# A minibinder against a Paraburkholderia response regulator

A methionine on a helix of the target lay at the centre of the binding site, ringed by binder side chains. The target was a response regulator from an unclassified Paraburkholderia, and its sequence here may cover only one domain. Every structure and every effect on binding described below was computed, and none was measured.

Target sequence: MHLESQLRRDGAKNCLSDRSRGSKVQGIINIIVADDHPVVLSGVRMVLSGHTDLRMVATACDSTEVVERLARVPCNVLVTDDAMPGGEYGDGVPYLAFLRKCFPDLKIIVFSMNGDPDLRRSLARIGVHSLILKSADVGELVSAIRSAFSGNLCNFS

Starting binder, 94 residues: PTELEKALEELRELLDEEDRKIFDKIIKKAKESGSYSDLFIGIFQLRLRLAAKYGPEGMKNSINYKNYEKEPKNKQEKIFQLLLKILAIVEEKA

Backbone model:
């Protein structure tokens, strides 16, 4: 009888600050999110729904679904876990290298629990834009998506 | 108190002092925004932080999300079961 009396659904017409006002013209960023854990897909969906320039156009739970989605819907940025077993194209670095070869215009952000420096080096070498740790502030993921869309500079994080 | 409120309080009681401070900030932010979505995002991030904090055992405990009604084996498993229960409830309301 305490917290929930203070909460509303997203659909409520809550007056928010229009701090997003004054931004330069931005195109809509089409995003696919891939992870084999439903709670991650739901969490990223909720995060992205707070940003009008970010549109999650599909989800995928393994490499087979990622490739199927990429063939069928427009996508500027793929946010993907590196550990997604069971798909035709594997997971980890081989899967990501395959995506880089097959979809050279696609920007790839790895959203992972794994911050191993060897993984980071491999991702940089194949041209993945960045690795964002799942333990980091979710705002880092949003910033990475926008950076990947607007810039061609791959990088290191 | 609602089912969500009971689950939140139970989770808070299991968290250590450091994580309890993070939890309280999440609740405060949700109250200030008036938003179930902000509560969801905060609890989602807490789950990921705790999974990383507990290392390989944390990852194993977090994988048991399919059956949050099962008897937990230990405190960590109970924490992750409560997190998943809370996320399911809040997602439906958000």
């Amino acid at each position: 009888m305490h917290l929930e009396s203070q909460l509303r659904r997203d659909g409520a017409k809550n007056c928010l600050s229009d701090r997003s006002r004054g931004s330069k013209v931005q195109g809509i960023i089409n995003i696919i999110v891939a992870d084999d854990h439903p709670v991650v897909l739901s969490g990223v969906r909720m995060v992205l729904s707070g940003h009008t320039d970010l549109r999650m156009v599909a989800t995928a739970c393994d490499s087979t679904e990622v490739v199927e989605r990429l063939a069928r819907v427009p996508c500027n940025v793929l946010v993907t876990d590196d550990a997604m077993p069971g798909g035709e194209y594997g997971d980890g670095v081989p899967y990501l290298a395959f995506l880089r070869k097959c979809f050279p215009d696609l920007k790839i952000i790895v959203f992972s629990m794994n911050g191993d420096p060897d993984l980071r080096r491999s991702l940089a070498r194949i041209g993945v834009h960045s690795l964002i740790l799942k333990s980091a502030d979710v705002g880092e993921l949003v910033s990475a998506i926008r950076s990947a869309f607007s810039g061609n500079l791959c990088n290191f994080s | 108190p609602t089912e969500l409120e009971k689950a939140l309080e139970e989770l808070r009681e299991l968290l250590d002092e450091e994580d309890r401070k993070i939890f309280d900030k999440i609740i405060k932010k949700a109250k200030e925004s008036g938003s179930y979505s902000d509560l969801f995002i905060g609890i989602f991030q807490l789950r990921l932080r705790l999974a990383a904090k507990y290392g390989p055992e944390g990852m194993k405990n977090s994988i048991n999300y399919k059956n949050y009604e099962k008897e937990p084996k230990n405190k960590q498993e109970k924490i992750f079961q409560l997190l998943l229960k809370i996320l399911a409830i809040v997602e439906e309301k958000a």

The binder's third helix ran across the target helix bearing Val39, Gly43 and that methionine, Met46. On one side, the binder's first two helices met the target's N-terminal segment. On the other, its third and fourth helices reached target Met113, Lys134 and Val138. Each trial made one change to the incumbent, the best design up to that point.

## The central helix and its flanks

The first trial put asparagine in place of binder Tyr36. The tyrosine had hydrogen-bonded to target Glu4, lain against Glu4, Leu7 and Arg8, and paired its backbone with that of Arg8. The change was predicted to be deleterious. No reliable binding arrangement emerged, perhaps because a short amide could neither cover the same surface nor reach target Glu4.

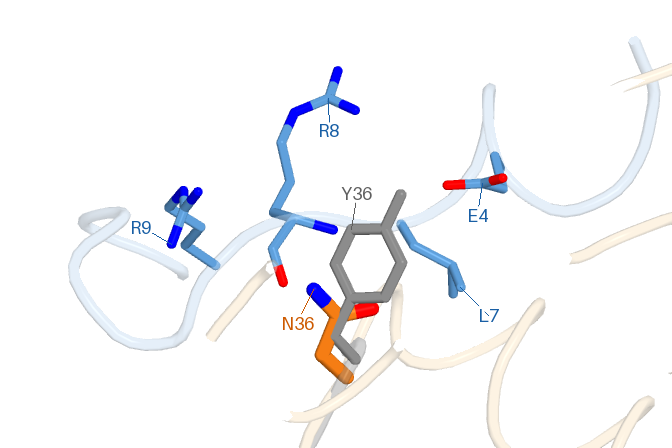
Asparagine (new, orange) in place of binder Tyr36 (old, gray), overlaid on the earlier pose, with target Glu4, Leu7, Arg8 and Arg9 in blue. Dashes in these pictures mark polar contacts in a single prediction; the text goes by what most predictions agree on, which may be fewer bonds.

Arginine in place of binder Leu84 altered a fifth-helix position that had no consistent target contact. It scored level with the incumbent and was not kept. The arginine only grazed target Val39, apparently finding no partner for its charge.

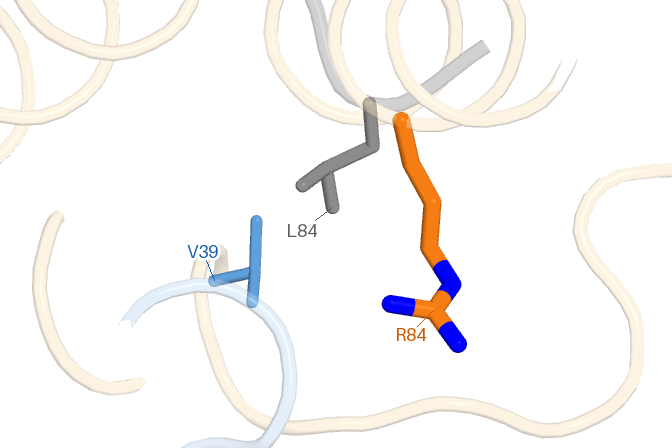
Arginine in place of binder Leu84, with target Val39.

In the binder's third helix, Gln45 rested on target Val138. Histidine in place of Gln45 brought a large predicted loss. The variant could not be placed on the target with confidence. A rigid imidazole may have fitted poorly where the flexible glutamine could adapt.

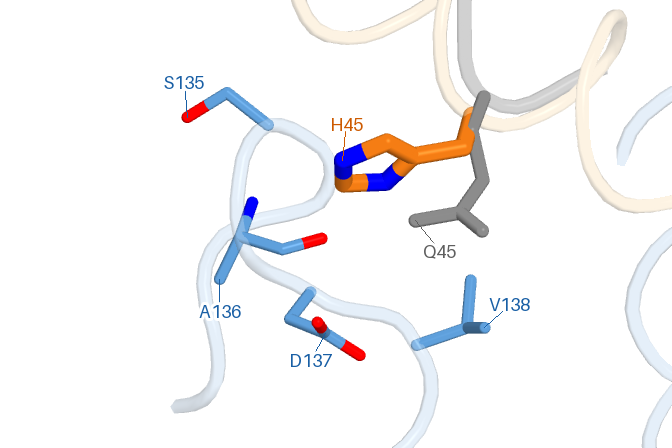
Histidine in place of binder Gln45, with target Ser135, Ala136, Asp137 and Val138.

## The target's N-terminal segment

Phenylalanine was tried in place of binder Thr2, a loop residue that touched and hydrogen-bonded to target Glu4. The change was predicted to be neutral, and threonine stayed. The ring found no lasting contact, and binder Tyr36 and Lys93 lost their packing against target Glu4, while binder Glu5 picked up target Leu3. The threonine's hydrogen bond seemed dispensable.

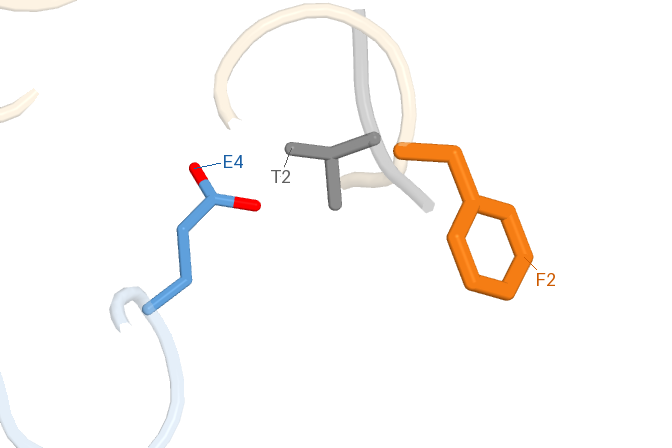
Phenylalanine in place of binder Thr2, with target Glu4.

Binder Leu4, in the first helix, also leaned on target Glu4. With glutamate in place of Leu4, the design scored about the same, leaving the incumbent unchanged. The new side chain held no steady contact. Binder Thr2 lost its hydrogen bond, and binder Glu5 shifted its packing from target Glu4 to Leu3. Reduced repulsion between binder Glu5 and target Glu4 may have offset the losses.

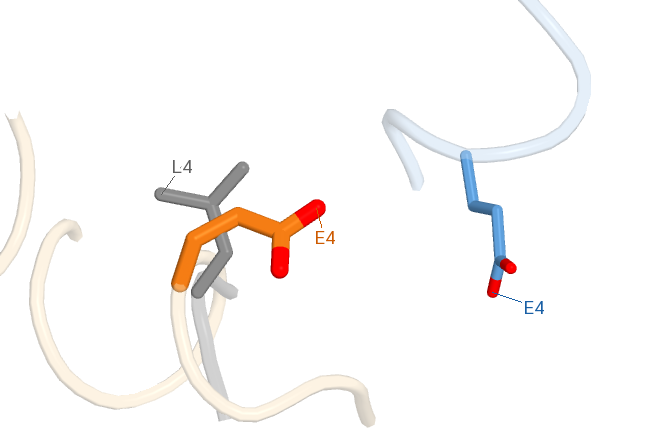
Glutamate in place of binder Leu4, with target Glu4.

## The Gly43 helix and neighbouring target loops

Tyrosine in place of binder Ala52 enlarged a third-helix residue that had only brushed target Met113 and Ser135. This was expected to hurt binding. The modelled complex became uncertain, possibly because the ring needed more room than these target loops allowed.

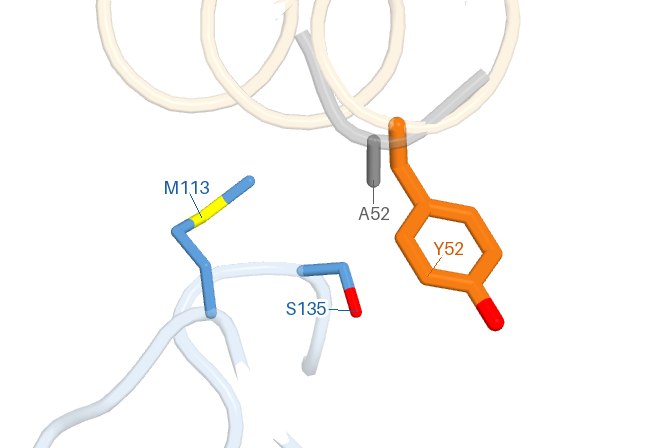
Tyrosine in place of binder Ala52, with target Met113 and Ser135.

From the fifth helix, binder Glu91 hydrogen-bonded to target Ser42. Alanine in place of Glu91 scored below the incumbent, which was still the starting design. There was no dependable model of the complex, but a methyl group cannot accept a hydrogen bond, so losing that polar link was a plausible cause.

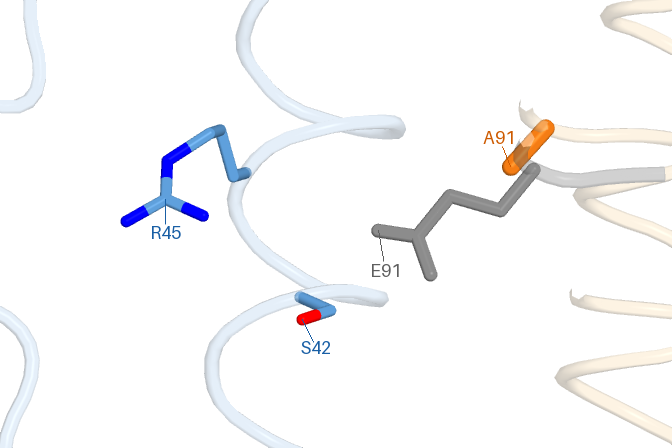
Alanine in place of binder Glu91, with target Ser42 and Arg45.

Tryptophan went in place of binder Phe44, which sat in the third helix against target Val40 and Gly43. The result was a predicted gain, and the variant became the incumbent. The indole donated a hydrogen bond to the backbone of target Val39 and contacted Val39, Val40, Gly43, Val44, Phe111 and Val138. A glycine leaves a hollow on a helix surface, and filling this one more fully may have helped, at least in the binder as it then stood.

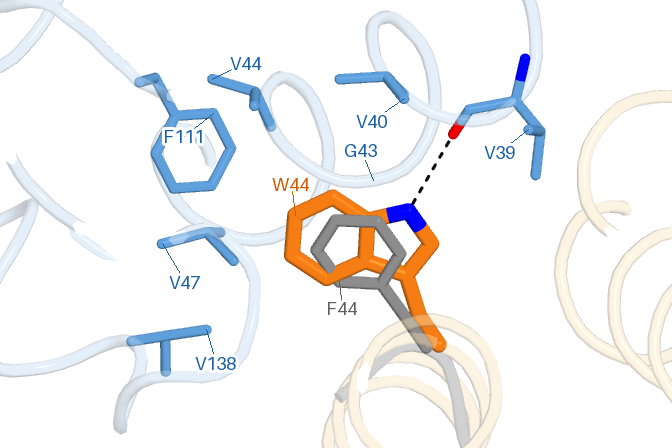
Tryptophan in place of binder Phe44, with target Val39, Val40, Gly43, Val44, Val47, Phe111 and Val138.

Binder Ile63 lay in a loop against target His37. Lysine in place of Ile63 scored far above the incumbent and was carried forward. The lysine merely skimmed target Pro38. Elsewhere, binder Gln45 gained a hydrogen bond to the backbone of target Val138, binder Arg47 eased off target Val39, and binder Glu91 lost a salt bridge to target Arg45. These contacts did not readily explain so large a gain.

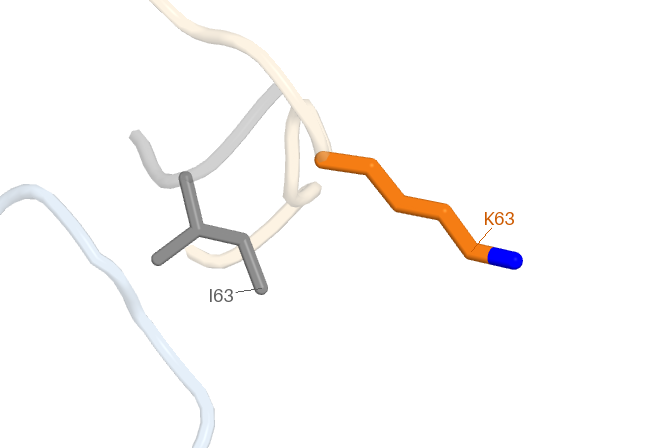
Lysine in place of binder Ile63, with the earlier binder overlaid on the new pose.

## The rim from target Asp10 to Val39

The next trial placed lysine in place of binder Ser37, a third-helix residue that hydrogen-bonded to target Asp10 and touched Met46. It was predicted to be beneficial and joined the incumbent. The lysine kept the Met46 contact, lay along Asp10 in a salt bridge, and hydrogen-bonded to target Ser49. A long aliphatic stem with a charged tip probably suited this mixed surface, though the advantage could have depended on the surrounding design.

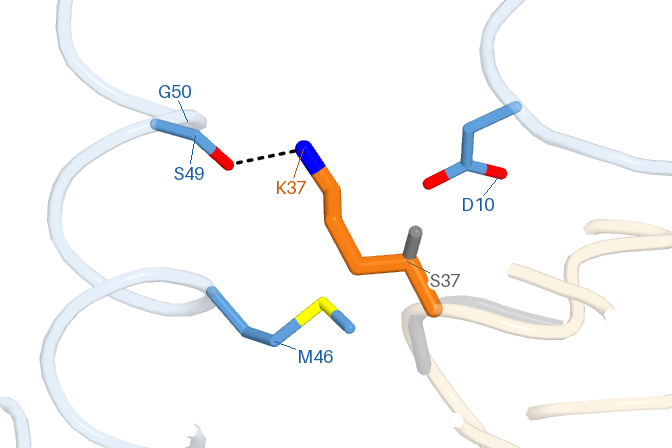
Lysine in place of binder Ser37, with target Asp10, Met46, Ser49 and Gly50.

At the binder's N-terminus, Pro1 had no regular partner on the target. Methionine in place of Pro1 gave neither a predicted gain nor a loss and was dropped. It made only glancing contact with target Met1. Binder Leu8 and Glu9 also engaged that target residue, and binder Leu39 reached target Leu3, suggesting that extra contacts at this end counted for little.

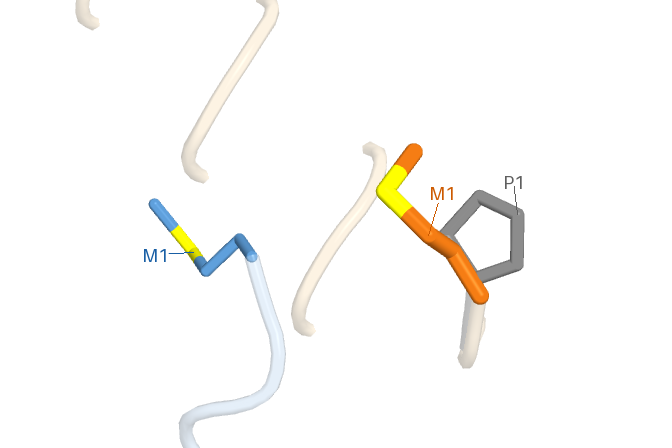
Methionine in place of binder Pro1, with target Met1.

Binder Arg47, in the third helix, by now scarcely reached target Val39. Tyrosine in place of Arg47 was expected to help, and it was retained. The ring settled against Val39, while binder Trp44 gained packing with target Val47 and Val138 relative to the preceding model. An aromatic face was probably a better neighbour for valine than a charged guanidinium group.

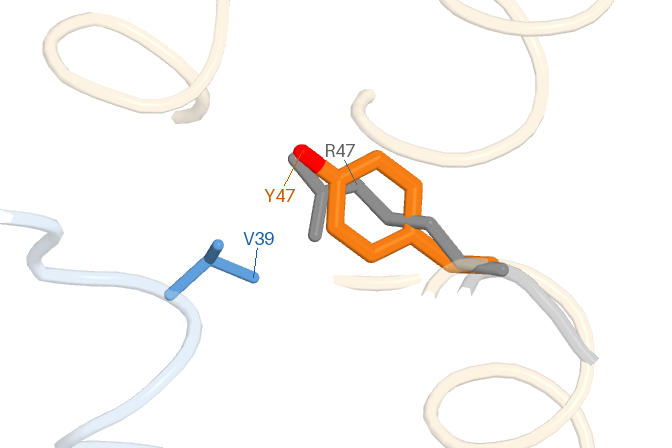
Tyrosine in place of binder Arg47, with target Val39.

In this incumbent, binder Leu84 also rested against target Val39. Phenylalanine in place of Leu84 scored about even, so leucine remained. The ring kept no stable target contact. Together with the earlier arginine, this suggested that little depended on the position.

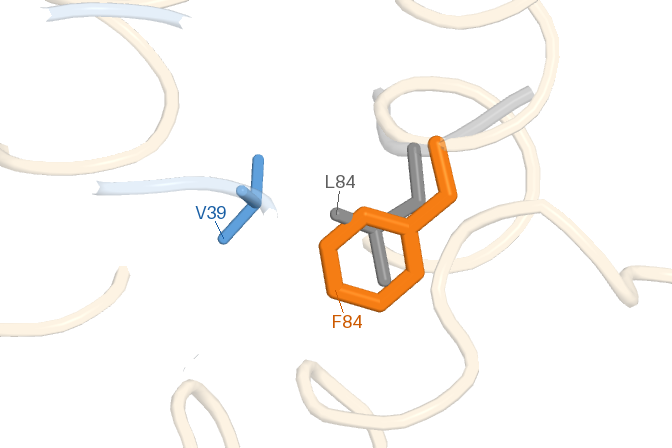
Phenylalanine in place of binder Leu84, with target Val39.

Valine was tried in place of Ala94, the binder's C-terminal residue, which touched target Met46 and hydrogen-bonded through its backbone to target Arg9. The change was predicted to be neutral and was not adopted. Valine still met Met46, while its backbone paired instead with that of target Asp10, apparently an even exchange.

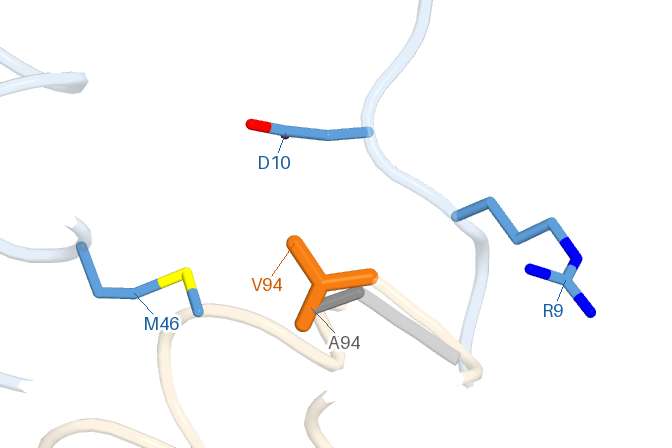
Valine in place of binder Ala94, with target Arg9, Asp10 and Met46.

In the first helix, binder Leu8 lay just within reach of target Met1 and Leu3. Valine in place of Leu8 was expected neither to help nor to hurt, and the incumbent stood. The valine sat against target Leu3, but binder Glu5 and Tyr36 lost packing with target Glu4, which may have cancelled any benefit.

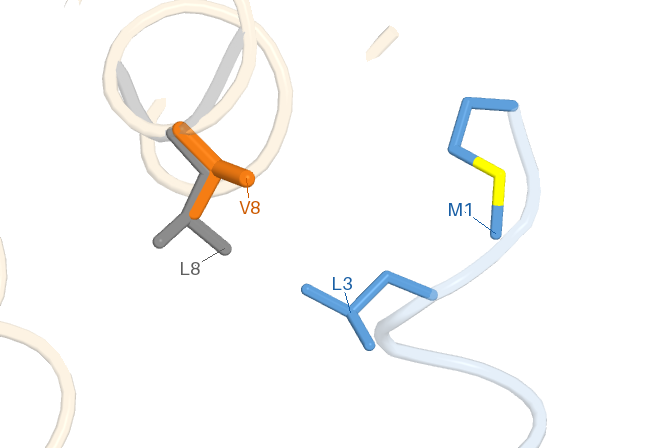
Valine in place of binder Leu8, with target Met1 and Leu3.

## The hydrophobic centre and its borders

Phenylalanine in place of binder Trp44 restored the starting residue. The tryptophan had hydrogen-bonded to the backbone of target Val39 and covered Val40, Gly43, Val44, Val47, Phe111 and Val138. The variant scored level with the incumbent, which kept tryptophan. Phenylalanine touched only target Val40 and Gly43, so the contacts did not explain the tie. The intervening changes, perhaps binder Tyr47 nearby, may have made the larger ring less important.

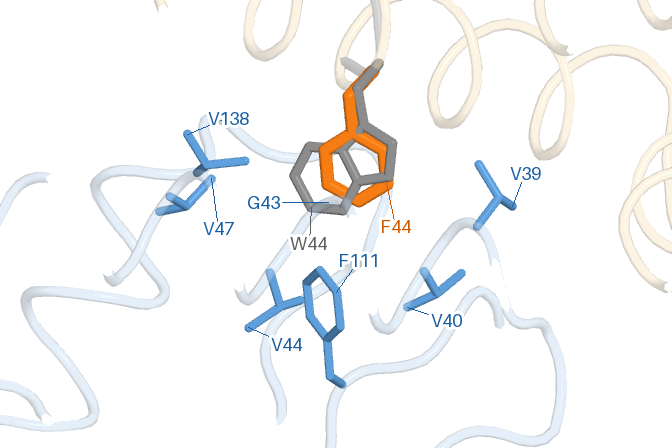
Phenylalanine in place of binder Trp44, with target Val39, Val40, Gly43, Val44, Val47, Phe111 and Val138.

Serine in place of binder Lys37 was also a return to the start, at a residue that had engaged target Asp10, Met46 and Ser49. It was predicted to be neutral, and lysine stayed. Serine retained only the Met46 contact. The salt bridge thus seemed unnecessary in this background, despite the earlier gain from lysine.

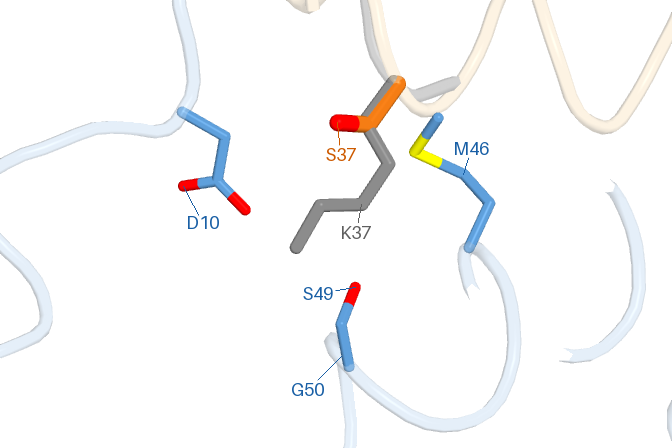
Serine in place of binder Lys37, with target Asp10, Met46, Ser49 and Gly50.

Binder Met59, in the fourth helix, nestled against target His37 and Met113. Arginine in place of Met59 scored much like the incumbent and was set aside. It formed no persistent target contact, implying that the methionine's packing had contributed little.

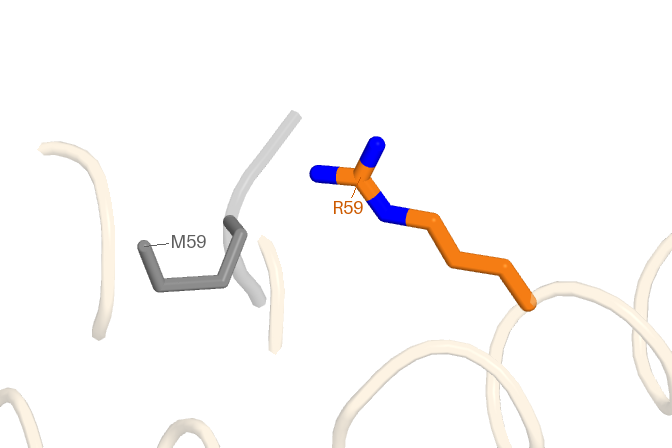
Arginine in place of binder Met59, with the earlier binder overlaid on the new pose.

## The interface as a whole

The best design had lysine in place of Ser37, tryptophan in place of Phe44, tyrosine in place of Arg47 and lysine in place of Ile63. It scored far above the start, and its interface was predicted with confidence.

Final binder: PTELEKALEELRELLDEEDRKIFDKIIKKAKESGSYKDLFIGIWQLYLRLAAKYGPEGMKNSKNYKNYEKEPKNKQEKIFQLLLKILAIVEEKA

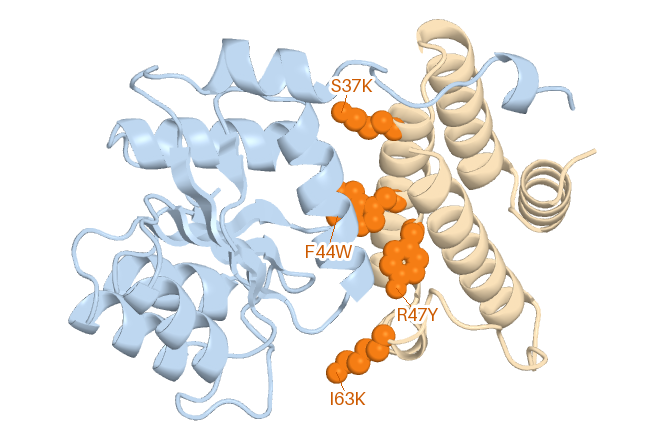
The final complex, with the target pale blue, the binder pale orange and side chains that differ from the start as orange spheres.

The predictions favored a third helix that presented nonpolar side chains to the target surface from Val39 to Val47. That meant an aromatic ring at binder position 44 over target Gly43, and tyrosine at 47 against target Val39. Binder Phe40 and Ile41 covered target Met46 but were never varied. Tryptophan at 44 and lysine at 37 each brought a predicted gain, yet each could later be reverted singly without evident cost. Lysine was strongly favored over isoleucine at binder position 63. In the final model it formed a salt bridge with target Asp36, a possible reason that was not seen when it was introduced.

The predictions also favored keeping the binder's aromatic Tyr36 against the target's N-terminal segment, its flexible Gln45 beside target Val138, a small residue at 52, and Glu91 as a hydrogen-bond acceptor for target Ser42. Binder positions 1, 2, 4, 8, 59, 84 and 94 tolerated the changes tried without improving. The changes to avoid were trimming Tyr36 or Glu91, adding a bulky ring at 52 and, above all, placing histidine at 45.